Residue replacements in a minibinder against a DUF1476 protein

The target was a DUF1476 domain-containing protein from Aureimonas sp. AU20, possibly a single domain of it. Its site was mostly helical, with nonpolar F40, L41, V73 and L77 among charged residues such as E37, R48, R70 and D78, and polar Q119. All structures and effects on binding described here were predicted by a model, and none was measured.

Target sequence: MPRGPRVPDPVGQEEEKMSIFPDREAAFEQKFVHDEEVAFLVRMARERRFGLWAAGRMGQDEEAAAAYARSLVKGALDGKTDAELLAEVQRDLAARGVSASPTELQQAMLQAETGARTQVMGADPSALDRR

Starting binder, 88 residues: MSNKERLKRFIAYMIDQLAEKEGPDSPEIKEMREVLKKSDPEDVVKVMLQFMDAFEQALDSGDKESMREYVKMIVEALAKELKEARKQ

A model of the two together, with the target as the first chain:
């Protein structure tokens, strides 16, 4: 019974492809997935999340934590490498009496990256890093 | 390319996404592109950091209207920076 289903998927491509965020998401997120710009956005969100983690370890309140996170984002925009950023955070933690090994810092950065990817890509299944 | 240049390219990408919805002949889109083109990368960094909370809120919403508002805020602030620079 080979019924060539040449019928375009009647799943109302217009409506169902816009399932959770119908007007907002289809073209914008698909473009994000395929561009270097998404990678840059993920990195920016990662830097912020890592900064918030470090500020939390230093016991900073919400306002101070946000300011610390912004300072790390600025440093990355000014050209700091990941290694330089990790070293800076380690020094800042140590200045507050908080010890963090290089391995712990790297793990916190990895966790920040995972969270950043979810934040940026969470509404578009094709953007999942597990493709 | 430097990360400051990457940020400027990111904002340009966002303007292009607005253009796909608004139409390539939109006077607002043409102005946004001109403002960004004239902007010093250092000013783009400054303005992005100034509105970092709005950026994160737009990301968390998943709402492209929130992101459109963020891009408009960025470009409007950059236009103000350009005006101040010309007075000097």
């Amino acid at each position: 019974m080979p019924r060539g289903p040449r019928v375009p998927d009647p799943v109302g491509q217009e409506e169902e492809k816009m399932s959770i965020f119908p007007d907002r998401e289809a073209a914008f997120e698909q473009k994000f997935v395929h561009d270097e710009e998404v990678a840059f956005l993920v990195r920016m969100a990662r830097e912020r999340r890592f900064g918030l983690w470090a500020a939390g370890r230093m016991g900073q309140d919400e306002e101070a934590a946000a300011a610390y996170a912004r300072s790390l984002v600025k440093g990355a925009l000014d050209g700091k490498t990941d290694a330089e950023l990790l070293a800076e955070v380690q020094r800042d933690l140590a200045a507050r009496g908080v010890s963090a090994s290089p391995t712990e810092l790297q793990q916190a950065m990895l966790q920040a990256e995972t969270g950043a990817r979810t934040q940026v890509m969470g509404a578009d299944p094709s953007a999942l890093d597990r493709r | 390319m430097s990360n400051k240049e990457r940020l400027k390219r990111f904002i340009a990408y966002m303007i292009d996404q607005l253009a796909e919805k608004e139409g390539p002949d939109s006077p607002e889109i043409k102005e946004m592109r001109e403002v960004l083109k004239k902007s010093d990368p250092e000013d783009v960094v400054k303005v992005m950091l100034q509105f970092m909370d709005a950026f994160e809120q737009a990301l968390d919403s998943g709402d492209k209207e929130s992101m459109r508002e963020y891009v408009k805020m960025i470009v409007e602030a950059l236009a103000k920076e350009l005006k101040e620079a010309r007075k000097q």

The binder met the target mainly through helices 1 and 3. Each mutant was made from the best design so far and compared with it.

The first mutant was L49→F/S61→I. In helix 3, L49 lay against target V73 and K74, while S61 had no steady contact. This binder was predicted to grip the target worse and was dropped. F49 traded target V73 for L77, I61 stayed clear, and the binder shifted, losing the hydrogen bond from its E56 to target Q119. The ring may have fitted poorly, though either replacement could have been responsible.

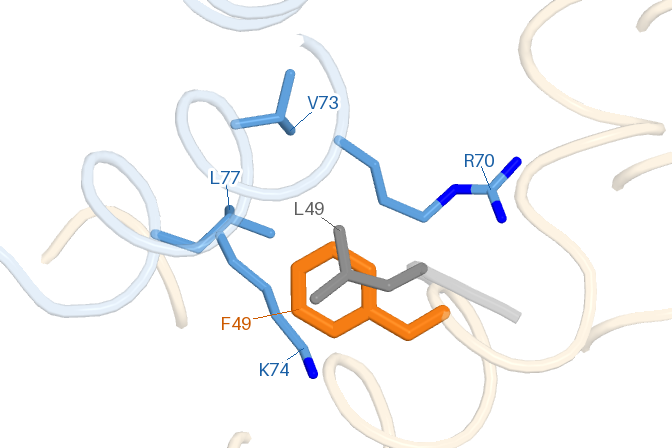
L49→F near target R70, V73, K74 and L77, with the old side chain gray, the new one orange and the target's residues blue. The close-ups each come from a single predicted structure, whose polar contacts are dashed; the text counts only contacts that most of the models share.

E56→D changed a helix 3 residue that formed a salt bridge with target R48 and a hydrogen bond with target Q119. When it was introduced, predicted binding improved, and D56 was carried forward. Aspartate kept both interactions while the binder moved, bringing its Y13 to hydrogen-bond with the backbone of target I20. The shorter side chain may have let the helix sit more comfortably.

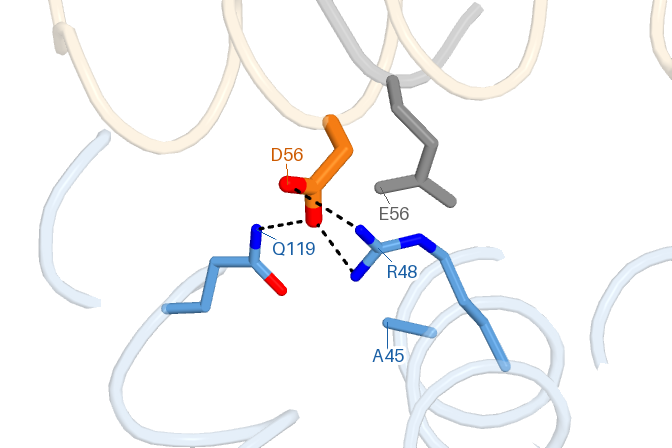
E56→D near target A45, R48 and Q119.

Q17→R altered a helix 1 residue that only grazed target S19 and I20. The mutant showed essentially no change in computed affinity and was not kept. R17 found no steady partner, and binder Y13 lost its new hydrogen bond, suggesting that this bond mattered little.

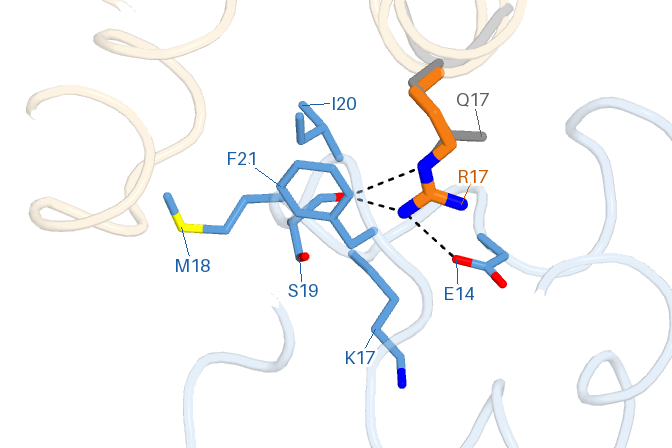
Q17→R beside target K17, M18, S19, I20 and F21.

Next came N3→S/M52→K. N3, in helix 1, hydrogen-bonded to the backbone of target A76 and touched L77, while M52 rested on target R48, A69, R70 and V73. The predicted consequence was a large loss, and the pair was discarded. The model could not place this binder reliably. Lysine probably brought an unwelcome positive charge between the target's arginines, but serine may also have been too short to reach the backbone.

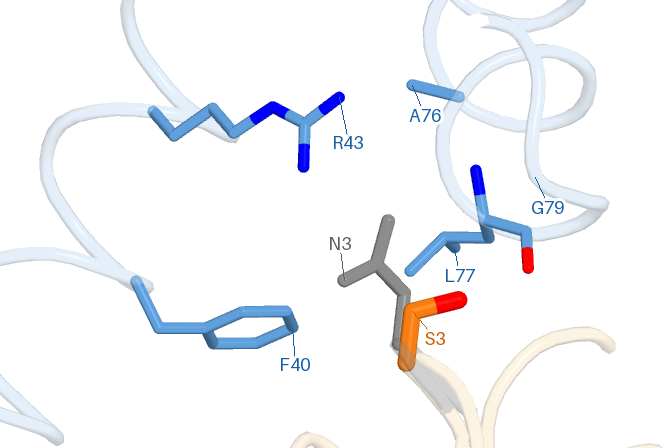
N3→S, overlaid on the earlier pose, near target F40, R43, A76 and L77.

M48→F/D56→L changed helix 3 twice. M48 had no steady contact at this stage, and D56 engaged target R48 and Q119. Relative to the best design so far, modelled binding improved greatly, and both replacements were kept. L56 gave up the salt bridge, settled against target A45 and hydrogen-bonded to Q119 through its backbone, while F48 just brushed target L77. Binder F10 also reached target F40, and binder L59 reached target V120. Broader nonpolar contact plausibly outweighed the lost charge pair, although neither replacement could be credited alone.

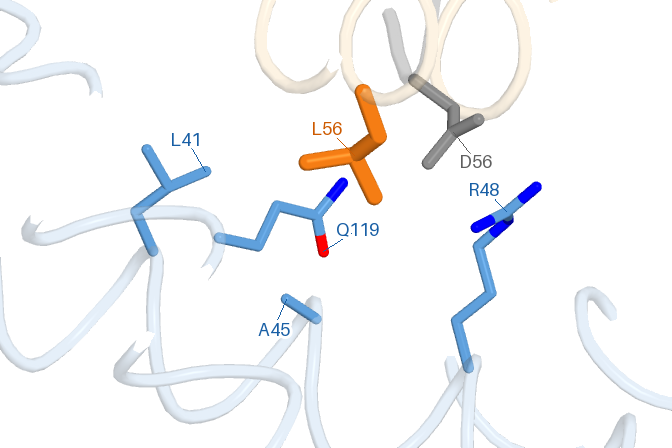
D56→L near target L41, A45, R48 and Q119.

L7→Y replaced a helix 1 leucine lying against target F40 and L77. With it, the binder was predicted to grip far worse, so L7 stayed. No dependable bound arrangement emerged. A rigid ring with a polar hydroxyl probably could not fit the nonpolar space that leucine had filled.

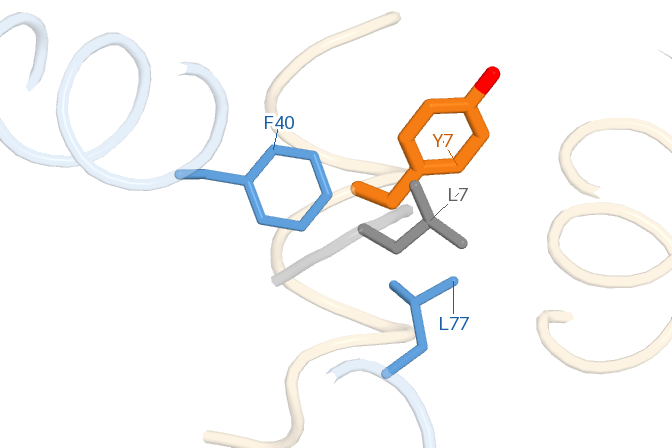
L7→Y near target F40 and L77.

In M14→P/E20→M, both in helix 1, M14 had touched target L128 and E20 had sat near the like charge of target D129. Predicted binding declined, and the mutant was dropped. Neither new residue held a contact. Proline lacks the backbone NH that a helix needs, so distortion may have outweighed any relief of repulsion.

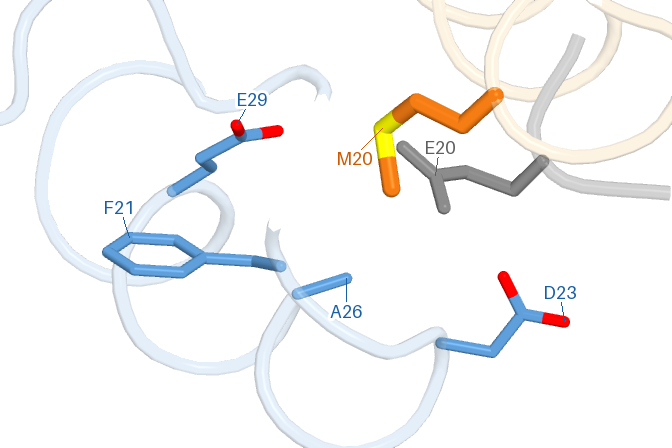
E20→M, with the old binder overlaid on the new pose, near target F21, D23, A26 and E29.

Q17→H returned to a glutamine that now rested on target L128. Computed affinity was about unchanged, and Q17 remained. Histidine, like arginine before it, made no lasting contact, so this position appeared to contribute little.

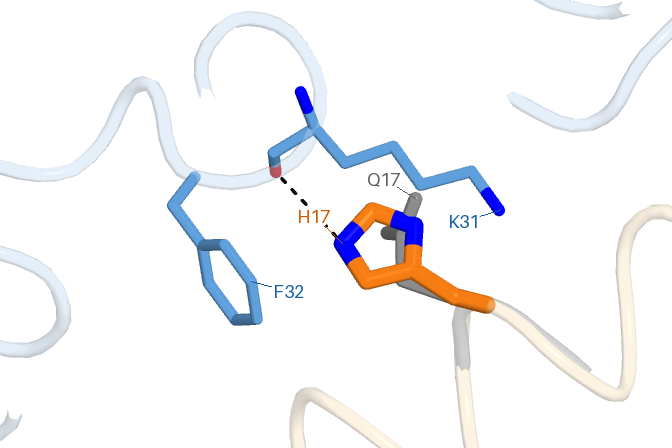
Q17→H, with the old binder overlaid on the new pose, near target K31 and F32.

R6→K/V44→W paired a helix 1 residue lying on target F40 with a helix 3 residue that had no steady contact. The modelled result was a gain, and both were carried forward. K6 still lay on target F40, W44 did not engage the target, and a shift brought binder L56 against target L41. The contacts at the replaced positions did not explain the gain.

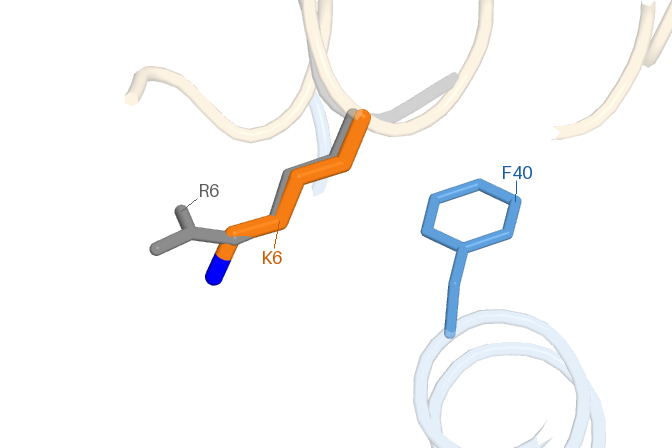
R6→K beside target F40.

F10→R/L49→V changed F10, which lay in helix 1 against target E37, F40 and L41, and L49, still against target V73 and K74. Predicted binding deteriorated sharply, and neither was kept. R10 formed a salt bridge with target E37 and still touched L41 but left F40. V49 only skimmed target V73 and L77, and binder L56 lost target L41 and A45. One new charge pair apparently could not repay the nonpolar contact lost on both helices.

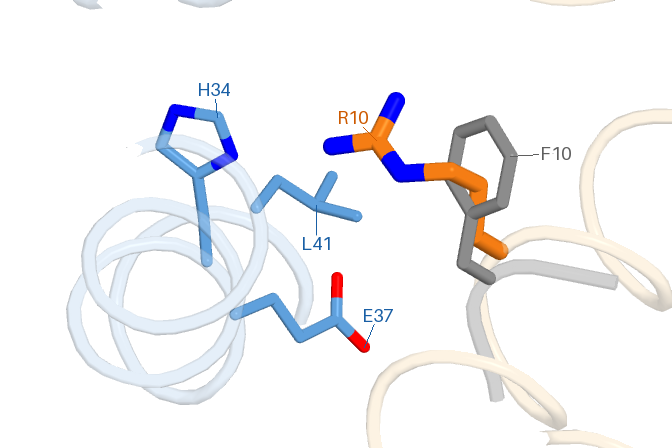
F10→R, with the old binder overlaid on the new pose, near target H34, E37 and L41.

L7→M/F10→R altered both the leucine against target F40 and L77 and the phenylalanine against target E37, F40 and L41. This binder was expected to grip far worse and was set aside. Its position on the target was left uncertain. R10 had now featured in two large losses, which pointed to the value of the aromatic ring, though it was never tested alone.

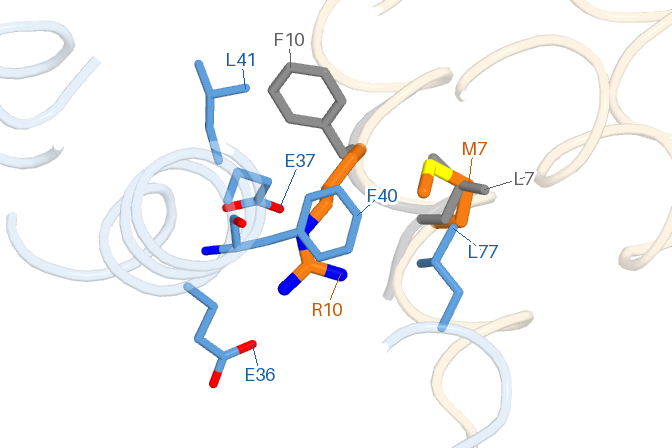
L7→M/F10→R, overlaid on the earlier pose, near target E37, F40, L41 and L77.

F55→L shrank a helix 3 residue that touched target L41. Predicted binding held roughly steady, and F55 stayed. L55 no longer reached the target, while binder L49 picked up target L77. Either the lost contact was minor or the shift compensated for it.

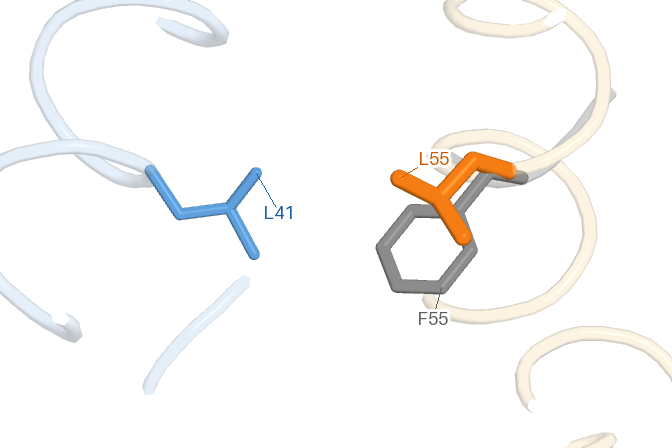
F55→L beside target L41.

L59→F enlarged a helix 3 residue resting on target Q119 and V120. There was no real change in modelled affinity, so L59 remained. The ring added target L41, A45 and A116, but binder M52 left target R48 and binder D53 lost its salt bridge to target R70. Local gains seemed to be cancelled by losses along the helix.

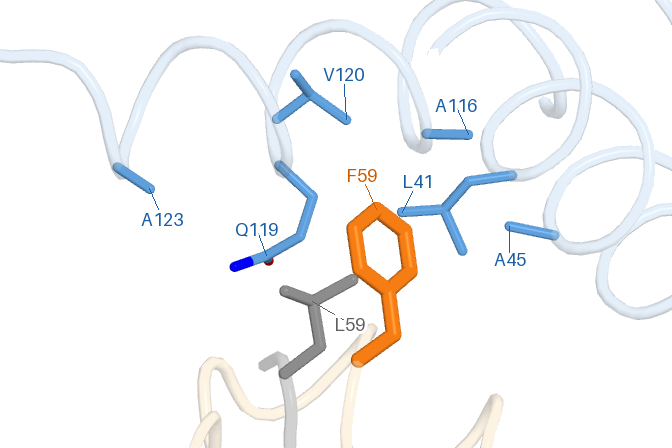
L59→F near target L41, A45, A116, Q119 and V120.

M52→A/L59→I replaced the methionine spanning target R48, R70 and V73 and the leucine on target Q119 and V120. The prediction was a loss, and the pair was dropped. A52 reached nothing, whereas I59 kept both partners and added target L41. Binder K4 also slipped off target L77 and D78. Since position 59 had tolerated phenylalanine, the space left by methionine was the likelier cause.

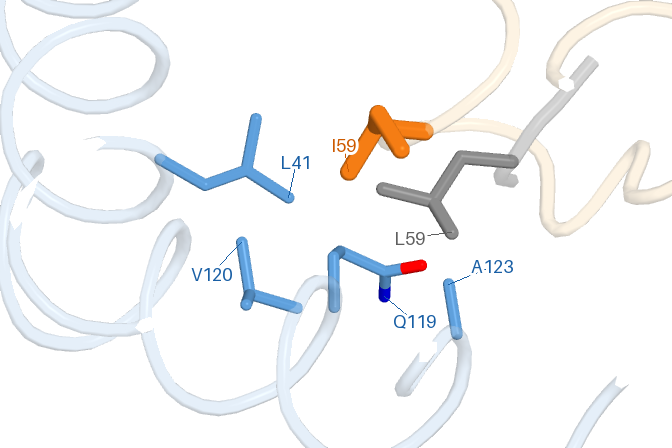
L59→I near target L41, Q119, V120 and A123.

Y13→L changed a helix 1 residue lying against target H34 and E37. Computed binding persisted about unchanged, and Y13 was retained. Leucine kept target E37 but not H34, suggesting that neither the ring nor its hydroxyl was essential.

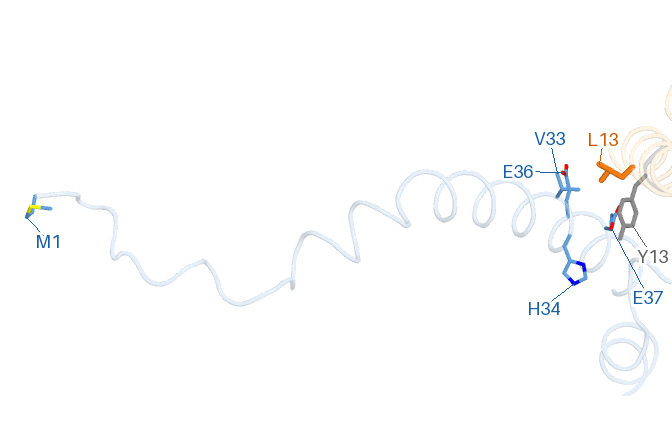
Y13→L near target V33, H34, E36 and E37.

Y13→Q/D53→Y replaced the same tyrosine along with a helix 3 aspartate that formed salt bridges with target R48 and R70. This binder was predicted to grip much worse and was discarded. Q13 made only faint contact with target H34 and E37. Y53 lay against target R48 and A66 but could not pair with the arginines' charge, and binder K4 lost its salt bridge to target D78. The missing salt bridges were a likely cause, though a polar residue at 13 may have contributed.

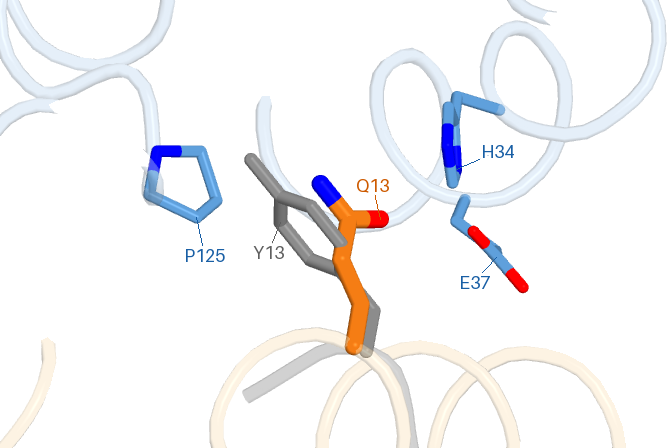
Y13→Q, with the old binder overlaid on the new pose, near target H34, E37 and P125.

V45→A/L49→K changed helix 3 residues touching target L77 and target V73 and K74, respectively. Modelled binding declined, and neither was kept. A45 still touched target L77. K49 formed a salt bridge with target D78 but left V73, and binder M52 and D53 lost contact and charge pairing, respectively, with target R48. Every replacement of L49 had weakened the contact with target V73, a plausible shared cost, although each came with a second change.

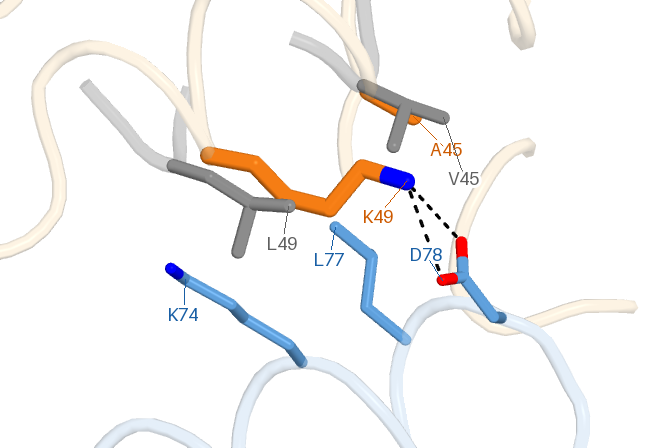
V45→A/L49→K, with the old binder overlaid on the new pose, near target K74, L77 and D78.

K6→R restored the original residue where lysine lay on target F40. Computed affinity was about the same, and K6 stayed. Arginine made the same contact. This implied that the earlier gain from R6→K/V44→W came mainly from W44, perhaps through an effect on the binder's own core or helix placement.

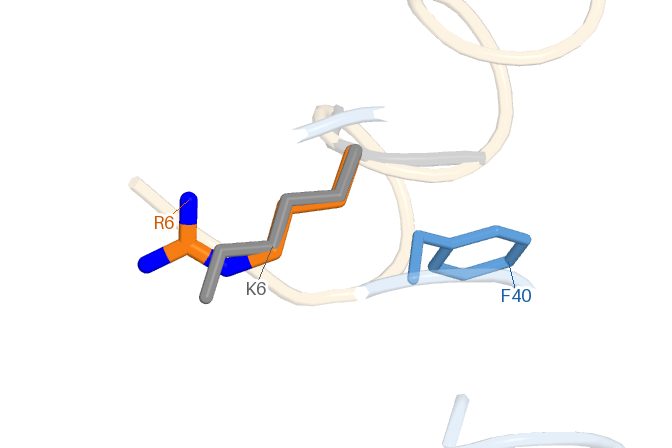
K6→R, with the old binder overlaid on the new pose, beside target F40.

The best design overall carried R6→K/V44→W/M48→F/E56→L. It was predicted to bind far better than the starting design, with a confidently modelled interface in which binder F48 lay against target M44.

Final binder: MSNKEKLKRFIAYMIDQLAEKEGPDSPEIKEMREVLKKSDPEDWVKVFLQFMDAFLQALDSGDKESMREYVKMIVEALAKELKEARKQ

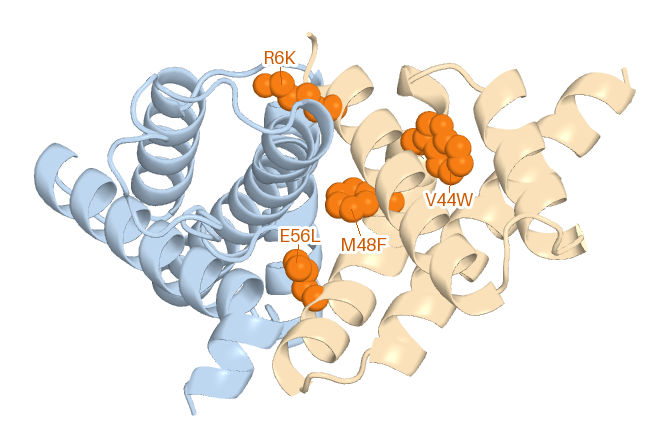
The final complex, with the target pale blue, the binder pale orange and the side chains that differ from the start as orange spheres.

The predictions favored a nonpolar center on the binder: leucine at 7 against target F40 and L77, phenylalanine at 10 against target F40 and L41, leucine at 49 against target V73, and methionine at 52 across target R48, R70 and V73. They also favored F48 together with L56, which covered target L41 and A45, and tryptophan at 44 despite its lack of direct contact. Charge appeared most useful around this center, with binder D53 pairing with target R48 and R70, and binder K4 with target D78. Positions 6, 13, 17, 55 and 59 tolerated the single replacements tried.

The predictions argued against tyrosine at 7 and, less firmly because the changes came in pairs, against positive charge at 10, 49 or 52, smaller side chains at 49 or 52, a ring at 49, loss of the acid at 53 and proline within helix 1. Mutants that gained a salt bridge while giving up central nonpolar contact were predicted to bind worse.